Interviewer: The target is holo-[acyl-carrier-protein] synthase: MYNVSRFTKDIPSLGAHMITGVGIDLCRISRIAECLSRPGFEEKVFAERERIYAKNMKNPAQHFAASFAAKEAFAKAGGWGIGKVGLKNVWLERTPTGPVIFLEDPARLLVESTGAKKVHVSLSHDGDNVVAIVLLEGGSQNVSL

The starting design is a 67-residue minibinder: MKKEEKENVKAIAKAKVKFLKKLEENSEIVKTEEARKQLFKQLLKAAKRLLGKLYEAFLKQLEKEMQ

Structure prediction before any mutation:
């Protein structure tokens, strides 16, 4: 039986899972394919794990486009701009349960500064487009007692 | 709308629906009506920034995808 108390000092976390940011980016596979033909582009933009994964897939440009869209959506979600984040400090990992974003400093520190606890990513492929949506979950507010 | 613009609008609408479905399955964020409304508003805002003048076409496509 649940006992309701108006005076409990155990701070109830109403809205504890706040949305601190949402970003969306669309990346054209054909544009990424064109960029990949340029010397140095792939190495400059993508983490080694992203490169290994994409190159083992049937359509590498599609997977590079997904990684690129994820980086841009992440930067938009925090309002930081990709230059401040750093392209290689945000990278997409594919797991048996779906895509996950991994962070290196300073990108990880940027997320922590917003109070976010979780970073969610969703990828969608349609024709020549890959769309990434990134959600920063957690409170951006500091609760002082 | 140009063919490319139609494709962009459709891709983003599909992505939003897919994202909301996955989030409902895997996050407590969408457990309350208030959280769902807030998430939807933020997604529309992000879509508007991305799409600009195509935003109204996106809203129409989104209604179709949510049917």
């Amino acid at each position: 039986m649940y006992n309701v108390s108006r005076f409990t000092k155990d701070i109830p976390s109403l809205g504890a899972h706040m949305i601190t940011g949402v970003g969306i980016d669309l990346c054209r596979i054909s544009r990424i394919a064109e960029c990949l033909s340029r010397p140095g582009f792939e190495e400059k933009v993508f983490a080694e794990r992203e490169r290994i994964y994409a190159k083992n897939m049937k359509n590498p440009a599609q997977h590079f486009a997904a990684s690129f869209a994820a980086k841009e959506a992440f930067a938009k979600a925090g309002g930081w701009g990709i230059g401040k984040v750093g392209l290689k400090n945000v990278w997409l990992e594919r797991t048996p349960t779906g895509p996950v974003i991994f962070l290196e400093d300073p990108a990880r520190l940027l997320v922590e500064s917003t109070g976010a606890k979780k970073v969610h990513v969703s990828l969608s492929h349609d024709g020549d487009n890959v769309v990434a949506i990134v959600l920063l979950e957690g409170g951006s507010q500091n609760v002082s007692l | 709308m140009k063919k490319e613009e139609k494709e962009n609008v459709k891709a983003i609408a599909k992505a939003k629906v897919k994202f909301l479905k996955k989030l409902e399955e895997n996050s407590e964020i969408v457990k309350t009506e208030e959280a769902r409304k807030q998430l939807f508003k933020q997604l529309l805002k992000a879509a508007k920034r991305l799409l600009g003048k195509l935003y109204e076409a996106f809203l129409k496509q989104l209604e179709k995808e949510m049917q």

Where do they meet?

Designer: Two binder helices lie across the target's strands, covering its hydrophobic Ile19, Val22, Ile24, Leu26, Val131, Ile133 and Leu135. Polar target residues, including Arg28, His120, Asp126 and Glu137, also belong to the site. All structures and binding effects here are computed, and none has been measured experimentally.

Interviewer: What does the binder mutation K22Y do?

Designer: Binder Lys22, in the first helix, only grazes target Pro99 and Ser122. The variant is a far better predicted binder and becomes the incumbent, the design that subsequent mutations build on and are compared with. Tyrosine packs against target His120 and hydrogen-bonds to it, while binder Ser27 gains a hydrogen bond to target Glu137. The ring probably supplies a broad contact surface that flexible lysine lacks.

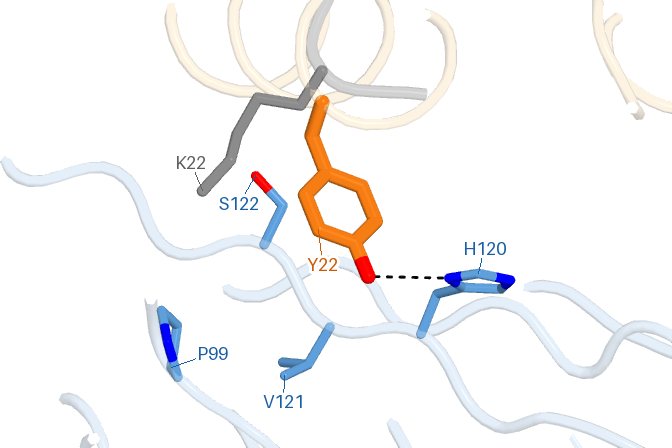
K22Y near target Pro99, His120 and Ser122, with the old side chain gray, the new one orange and target residues blue. Dashes in these pictures mark polar contacts in a single prediction; the text counts only contacts that most of the models share.

Interviewer: And R49K, in the second helix?

Designer: Binder Arg49 brushes target Lys76. The ranking is essentially unchanged, so arginine stays. Lysine makes no lasting target contact, suggesting that the original touch contributes little.

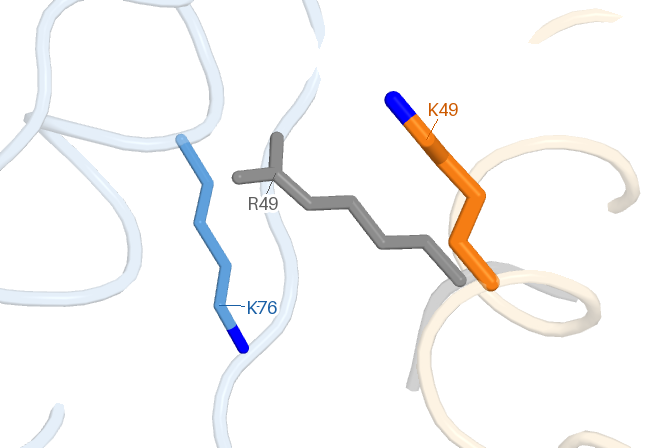
R49K beside target Lys76.

Interviewer: What about E34M?

Designer: Binder Glu34, in the second helix, has no stable contact with the target. The variant ranks about level and is set aside. Methionine finds no partner either, although neighboring binder Ala35 now meets target Met18.

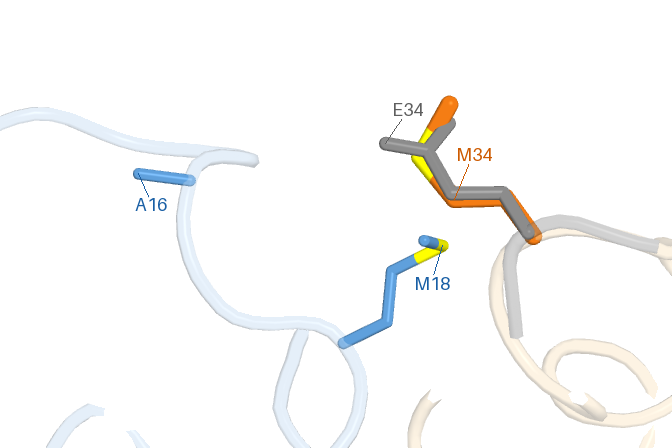
E34M with target Ala16 and Met18.

Interviewer: How does L39H fare?

Designer: Binder Leu39, further along that helix, rests against target Ile19. The modelled interaction gets weaker. Histidine still reaches Ile19, but its polar ring is probably a poorer match for a hydrocarbon side chain. Binder Lys18 also loses its packing against target Ser124.

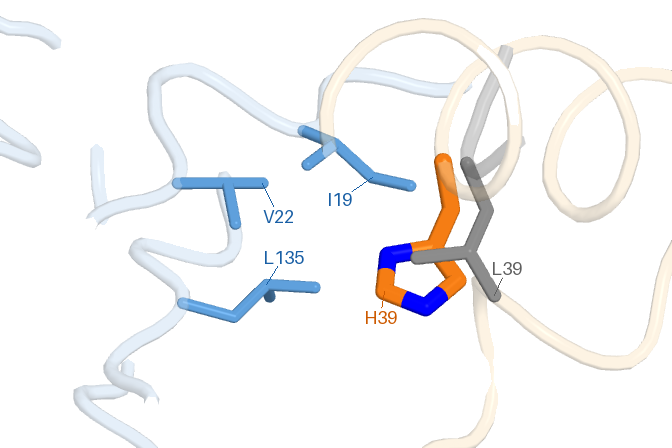
L39H among target Ile19, Val22 and Leu135.

Interviewer: What happens with A15G?

Designer: Binder Ala15, in the first helix, sits against target Val131. Predicted binding hardly changes, and alanine is retained. Glycine only skims target Ser124, Val131 and Ile133, so the methyl group appears dispensable.

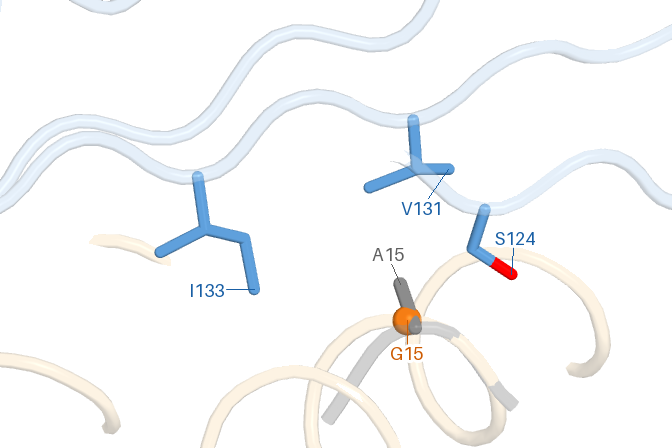
A15G facing target Ser124, Val131 and Ile133.

Interviewer: And K10T?

Designer: Binder Lys10 makes glancing contact with target Asp126. This variant ranks alongside the incumbent without replacing it. Threonine touches Asp126 just as lightly, and a new salt bridge between binder Glu7 and target Arg28 brings no evident benefit.

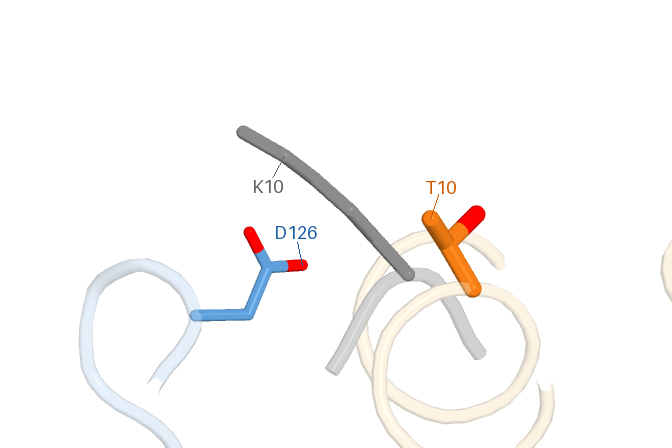
K10T near target Asp126.

Interviewer: What does Y22S do?

Designer: Binder Tyr22 has both packing and a hydrogen bond with target His120. Serine gives a poorer predicted binder. It holds no steady contact, presumably because it is too short, and binder Lys18 stops packing against target Leu123 and Ser124.

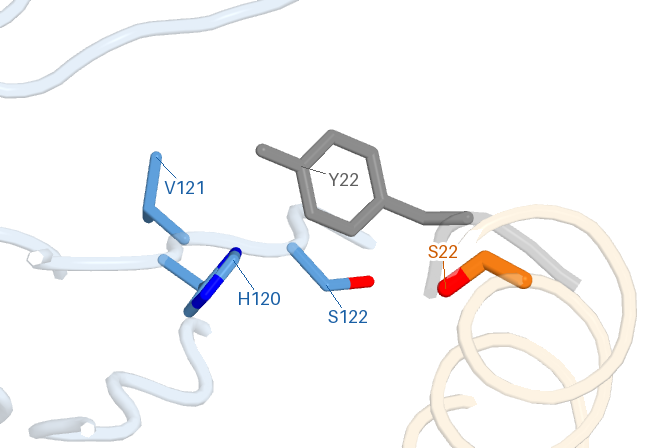
Y22S with target His120, Val121 and Ser122.

Interviewer: How about A46I?

Designer: Binder Ala46, in the second helix, nestles against target Val22 and Ile24. The variant ranks lower. Isoleucine keeps both contacts, but binder Gln42 and Leu43 lose their packing against target Val22, as does binder Leu23 against target Leu135. A side chain branching so near the backbone may prop the helix away from the strand.

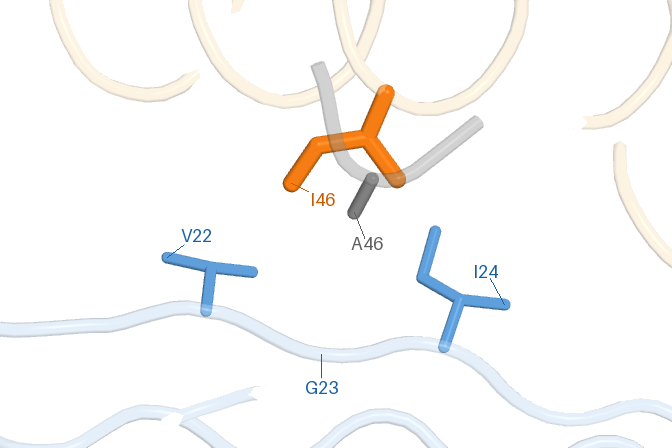
A46I opposite target Val22, Gly23 and Ile24.

Interviewer: And I12V?

Designer: Binder Ile12, in the first helix, leans on target Leu26. The modelled interaction gets stronger, making this the incumbent. Valine only lightly touches target Leu26 and Val131, so added contacts do not explain the gain. Perhaps the smaller side chain lets the helix settle more comfortably.

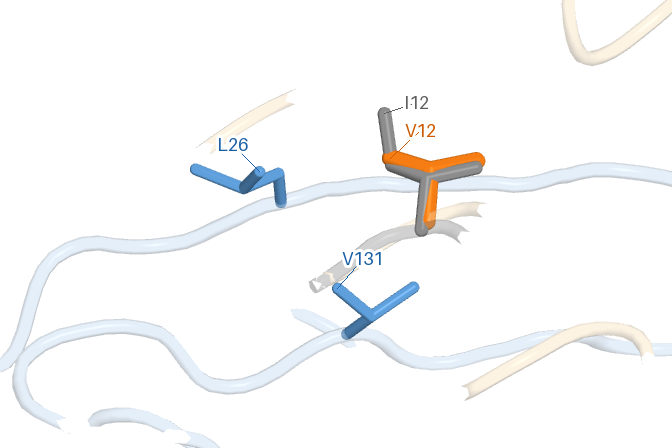
I12V beside target Leu26 and Val131.

Interviewer: What comes of K2T?

Designer: Binder Lys2 lies in the opening loop, with no steady partner on the target. The ranking holds about level, and lysine stays. Threonine has no partner either. Binder Leu50 loses contact with target Asp25 and Leu26, at no apparent cost.

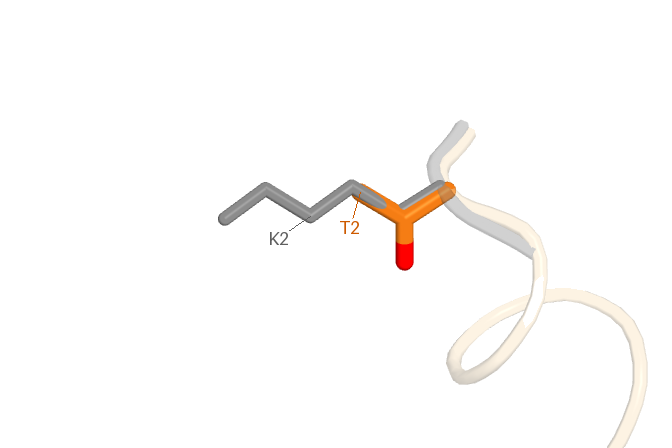
K2T, with no target residue close enough to be drawn.

Interviewer: What about Y22T?

Designer: This replaces the binder tyrosine that engages target His120. The result is a poorer predicted binder. Like serine, threonine makes no lasting contact, and binder Lys18 again loses packing against target Leu123 and Ser124. A hydroxyl seems insufficient without the ring's reach and surface.

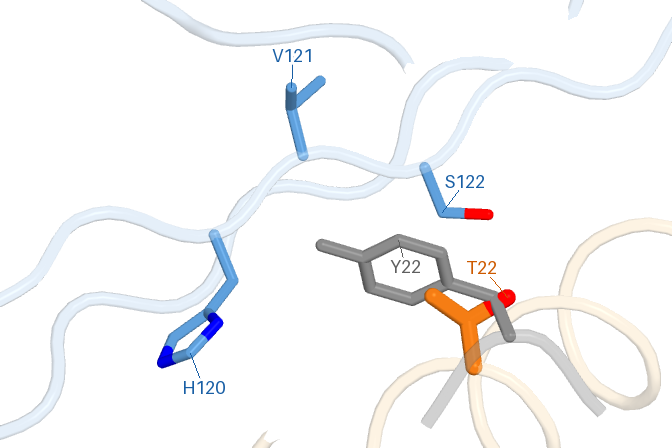
Y22T near target His120, Val121 and Ser122.

Interviewer: How does N8H compare?

Designer: Binder Asn8 lies against target Leu26 and hydrogen-bonds to target Arg28 and Asn129. Predicted binding is much the same, so asparagine remains. Histidine keeps the packing but neither hydrogen bond. A new bond from binder Lys14 to the backbone of target His125 may compensate.

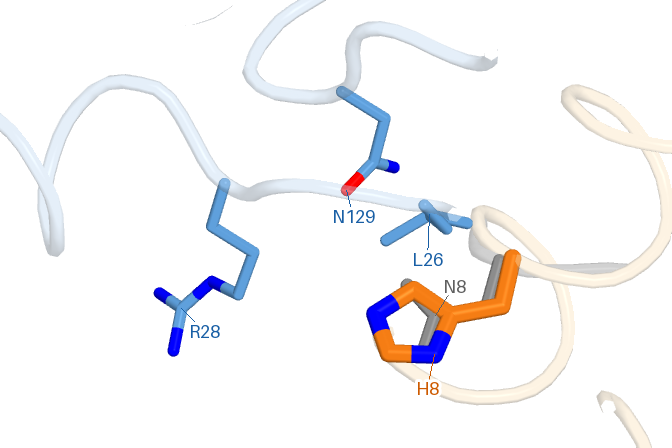
N8H among target Leu26, Arg28 and Asn129.

Interviewer: And N26H?

Designer: Binder Asn26, at the end of the first helix, grazes target Lys118 and His120. The variant roughly ties and is not carried forward. Histidine hydrogen-bonds to Lys118 through its own backbone, and binder Leu43 meets target Ile133, but neither addition appears to matter much.

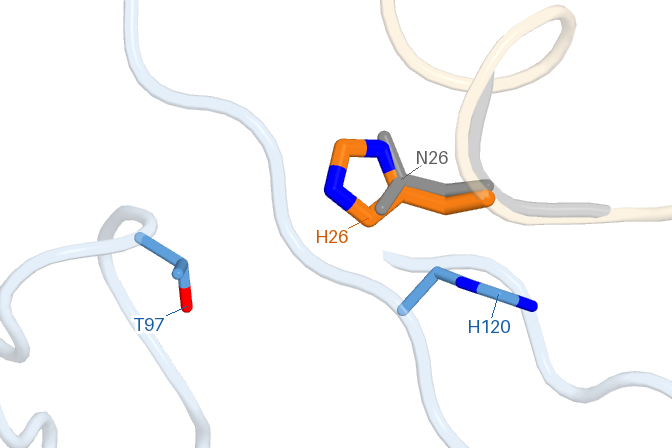
N26H with target Thr97 and His120.

Interviewer: What does Q42M change?

Designer: Binder Gln42 packs against target Ile19 and Val22 and hydrogen-bonds to their backbones. The modelled interaction is about as strong as before, and glutamine stays. Methionine gives up those bonds but lies along target Ile19, Gly21 and Val22. Hydrophobic packing may offset the loss, though contacts also shift elsewhere.

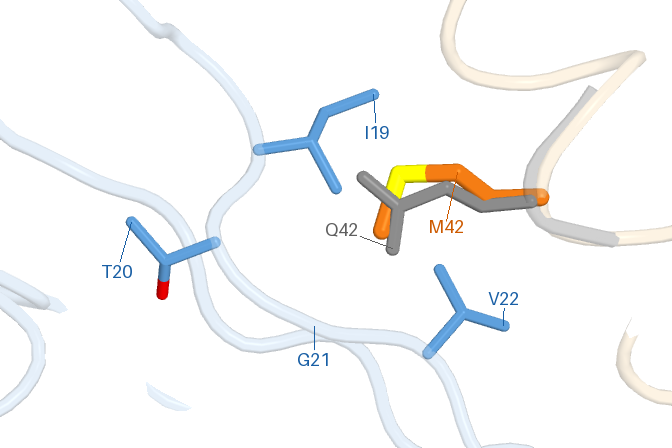
Q42M alongside target Ile19, Thr20, Gly21 and Val22.

Interviewer: And L50F?

Designer: Binder Leu50, in the second helix, spans target Ile24, Asp25 and Leu26. The variant ranks far lower. Phenylalanine retains only Leu26, and in the other helix binder Asn8 and Ala11 lose their contacts with target Asn129. The rigid ring probably fits badly enough to disturb how both helices sit.

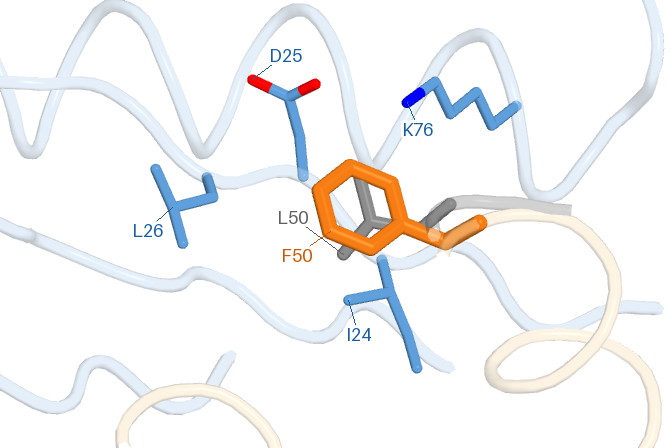
L50F with target Ile24, Asp25, Leu26 and Lys76.

Interviewer: How does A46F fare?

Designer: Binder Ala46 puts its methyl group against target Val22 and Ile24. The modelled interaction gets much weaker. Phenylalanine touches both, but binder Gln42 loses its hydrogen bond and packing with target Ile19, and binder Leu23 leaves target Leu135. The ring likely acts as a wedge where space is limited.

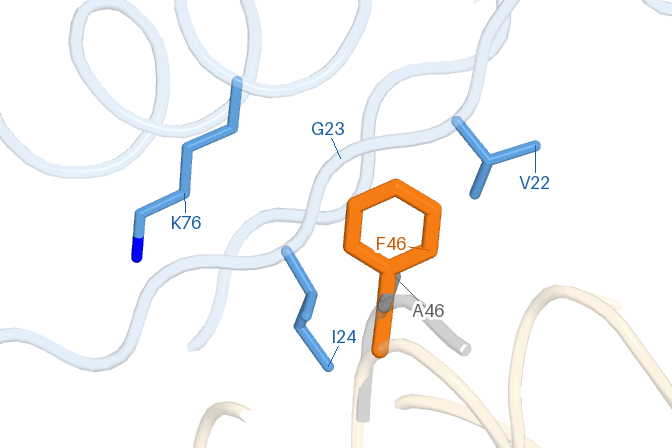
A46F facing target Val22, Gly23, Ile24 and Lys76.

Interviewer: What about K16V?

Designer: Binder Lys16, in the first helix, just reaches target Ile133. The variant is a better predicted binder and takes over as incumbent. Valine merely brushes target Ile24 and Ile133, and some contacts vanish, including the salt bridge from binder Glu4 to target Arg28. The contacts offer no clear explanation, but removing a charge beside a hydrophobic surface may help.

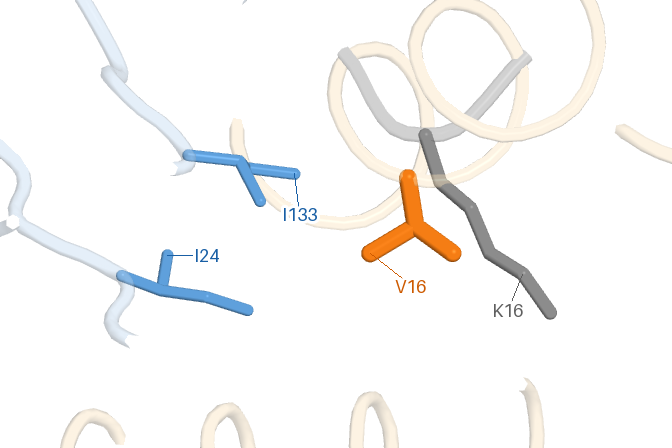
K16V near target Ile24 and Ile133.

Interviewer: And K41S?

Designer: Binder Lys41, in the second helix, has no persistent target contact. The ranking scarcely moves, and lysine is kept. Serine makes no steady contact either. Binder Glu4 regains its salt bridge with target Arg28, while binder Arg49 loses its packing against target Lys76.

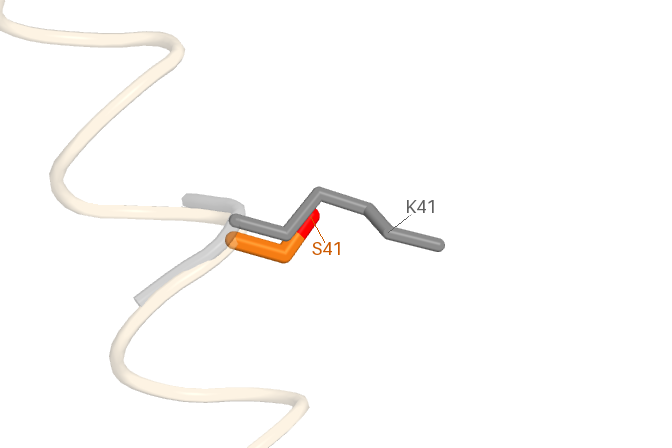
K41S, with no target residue near enough to show.

Interviewer: What happens with A46M?

Designer: Binder Ala46 still rests on target Val22 and Ile24. Methionine gives a comparable predicted binder, so alanine stays. Both contacts persist and binder Leu23 regains target Leu135, though binder Arg49 and Leu50 lose target Lys76 and Asp25, respectively. Flexible, unbranched methionine may bend into space that isoleucine and phenylalanine cannot use, although each is judged in a different incumbent.

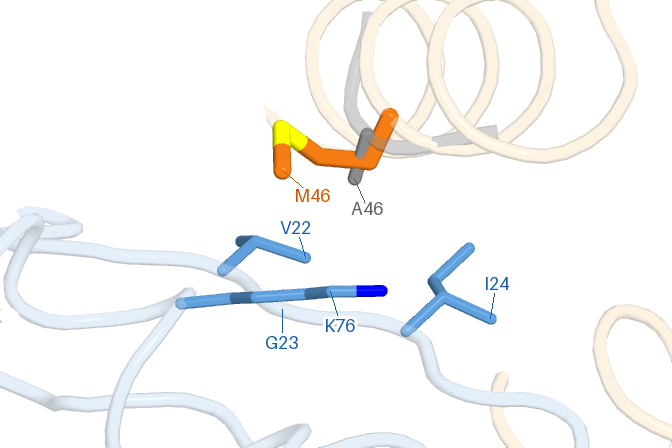
A46M opposite target Val22, Gly23, Ile24 and Lys76.

Interviewer: Which design ranks highest overall?

Designer: The one carrying I12V+K16V+K22Y, a far better predicted binder than the start, with a confidently modelled interface. Its sequence is: MKKEEKENVKAVAKAVVKFLKYLEENSEIVKTEEARKQLFKQLLKAAKRLLGKLYEAFLKQLEKEMQ

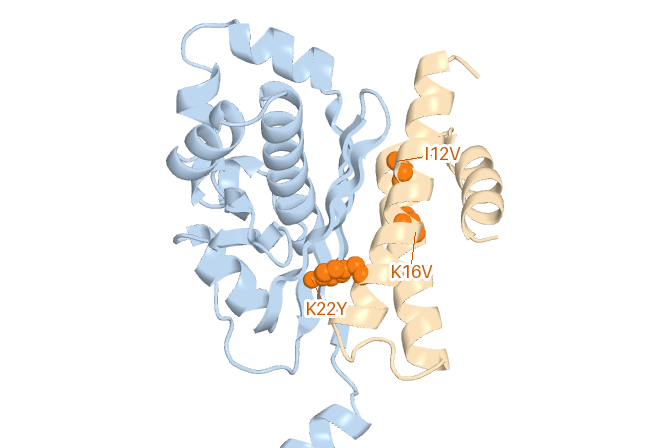
The final complex, with the target pale blue, the binder pale orange and the side chains of I12V+K16V+K22Y as orange spheres.

Interviewer: What does this target want from a binder?

Designer: The predictions most clearly favor tyrosine at binder position 22, reaching target His120 where lysine, serine and threonine do not. Along the same helix, they prefer valine to isoleucine at 12, beside target Leu26, and valine to lysine at 16, near target Ile133.

The modelled hydrophobic core places binder Phe19 on target Ile133 and Leu135, binder Leu39 on target Ile19, and binder Ala46 and Leu50 on target Ile24. No variant probes Phe19, so its role rests on contacts alone. Polar binder residues such as Asn8 and Gln42 tolerate the replacements tried, as do positions with no steady target contact.

The predictions argue against histidine at binder position 39, branching or a ring at 46, and phenylalanine at 50. Across these strands they favor nonpolar side chains small or flexible enough to let both helices lie close.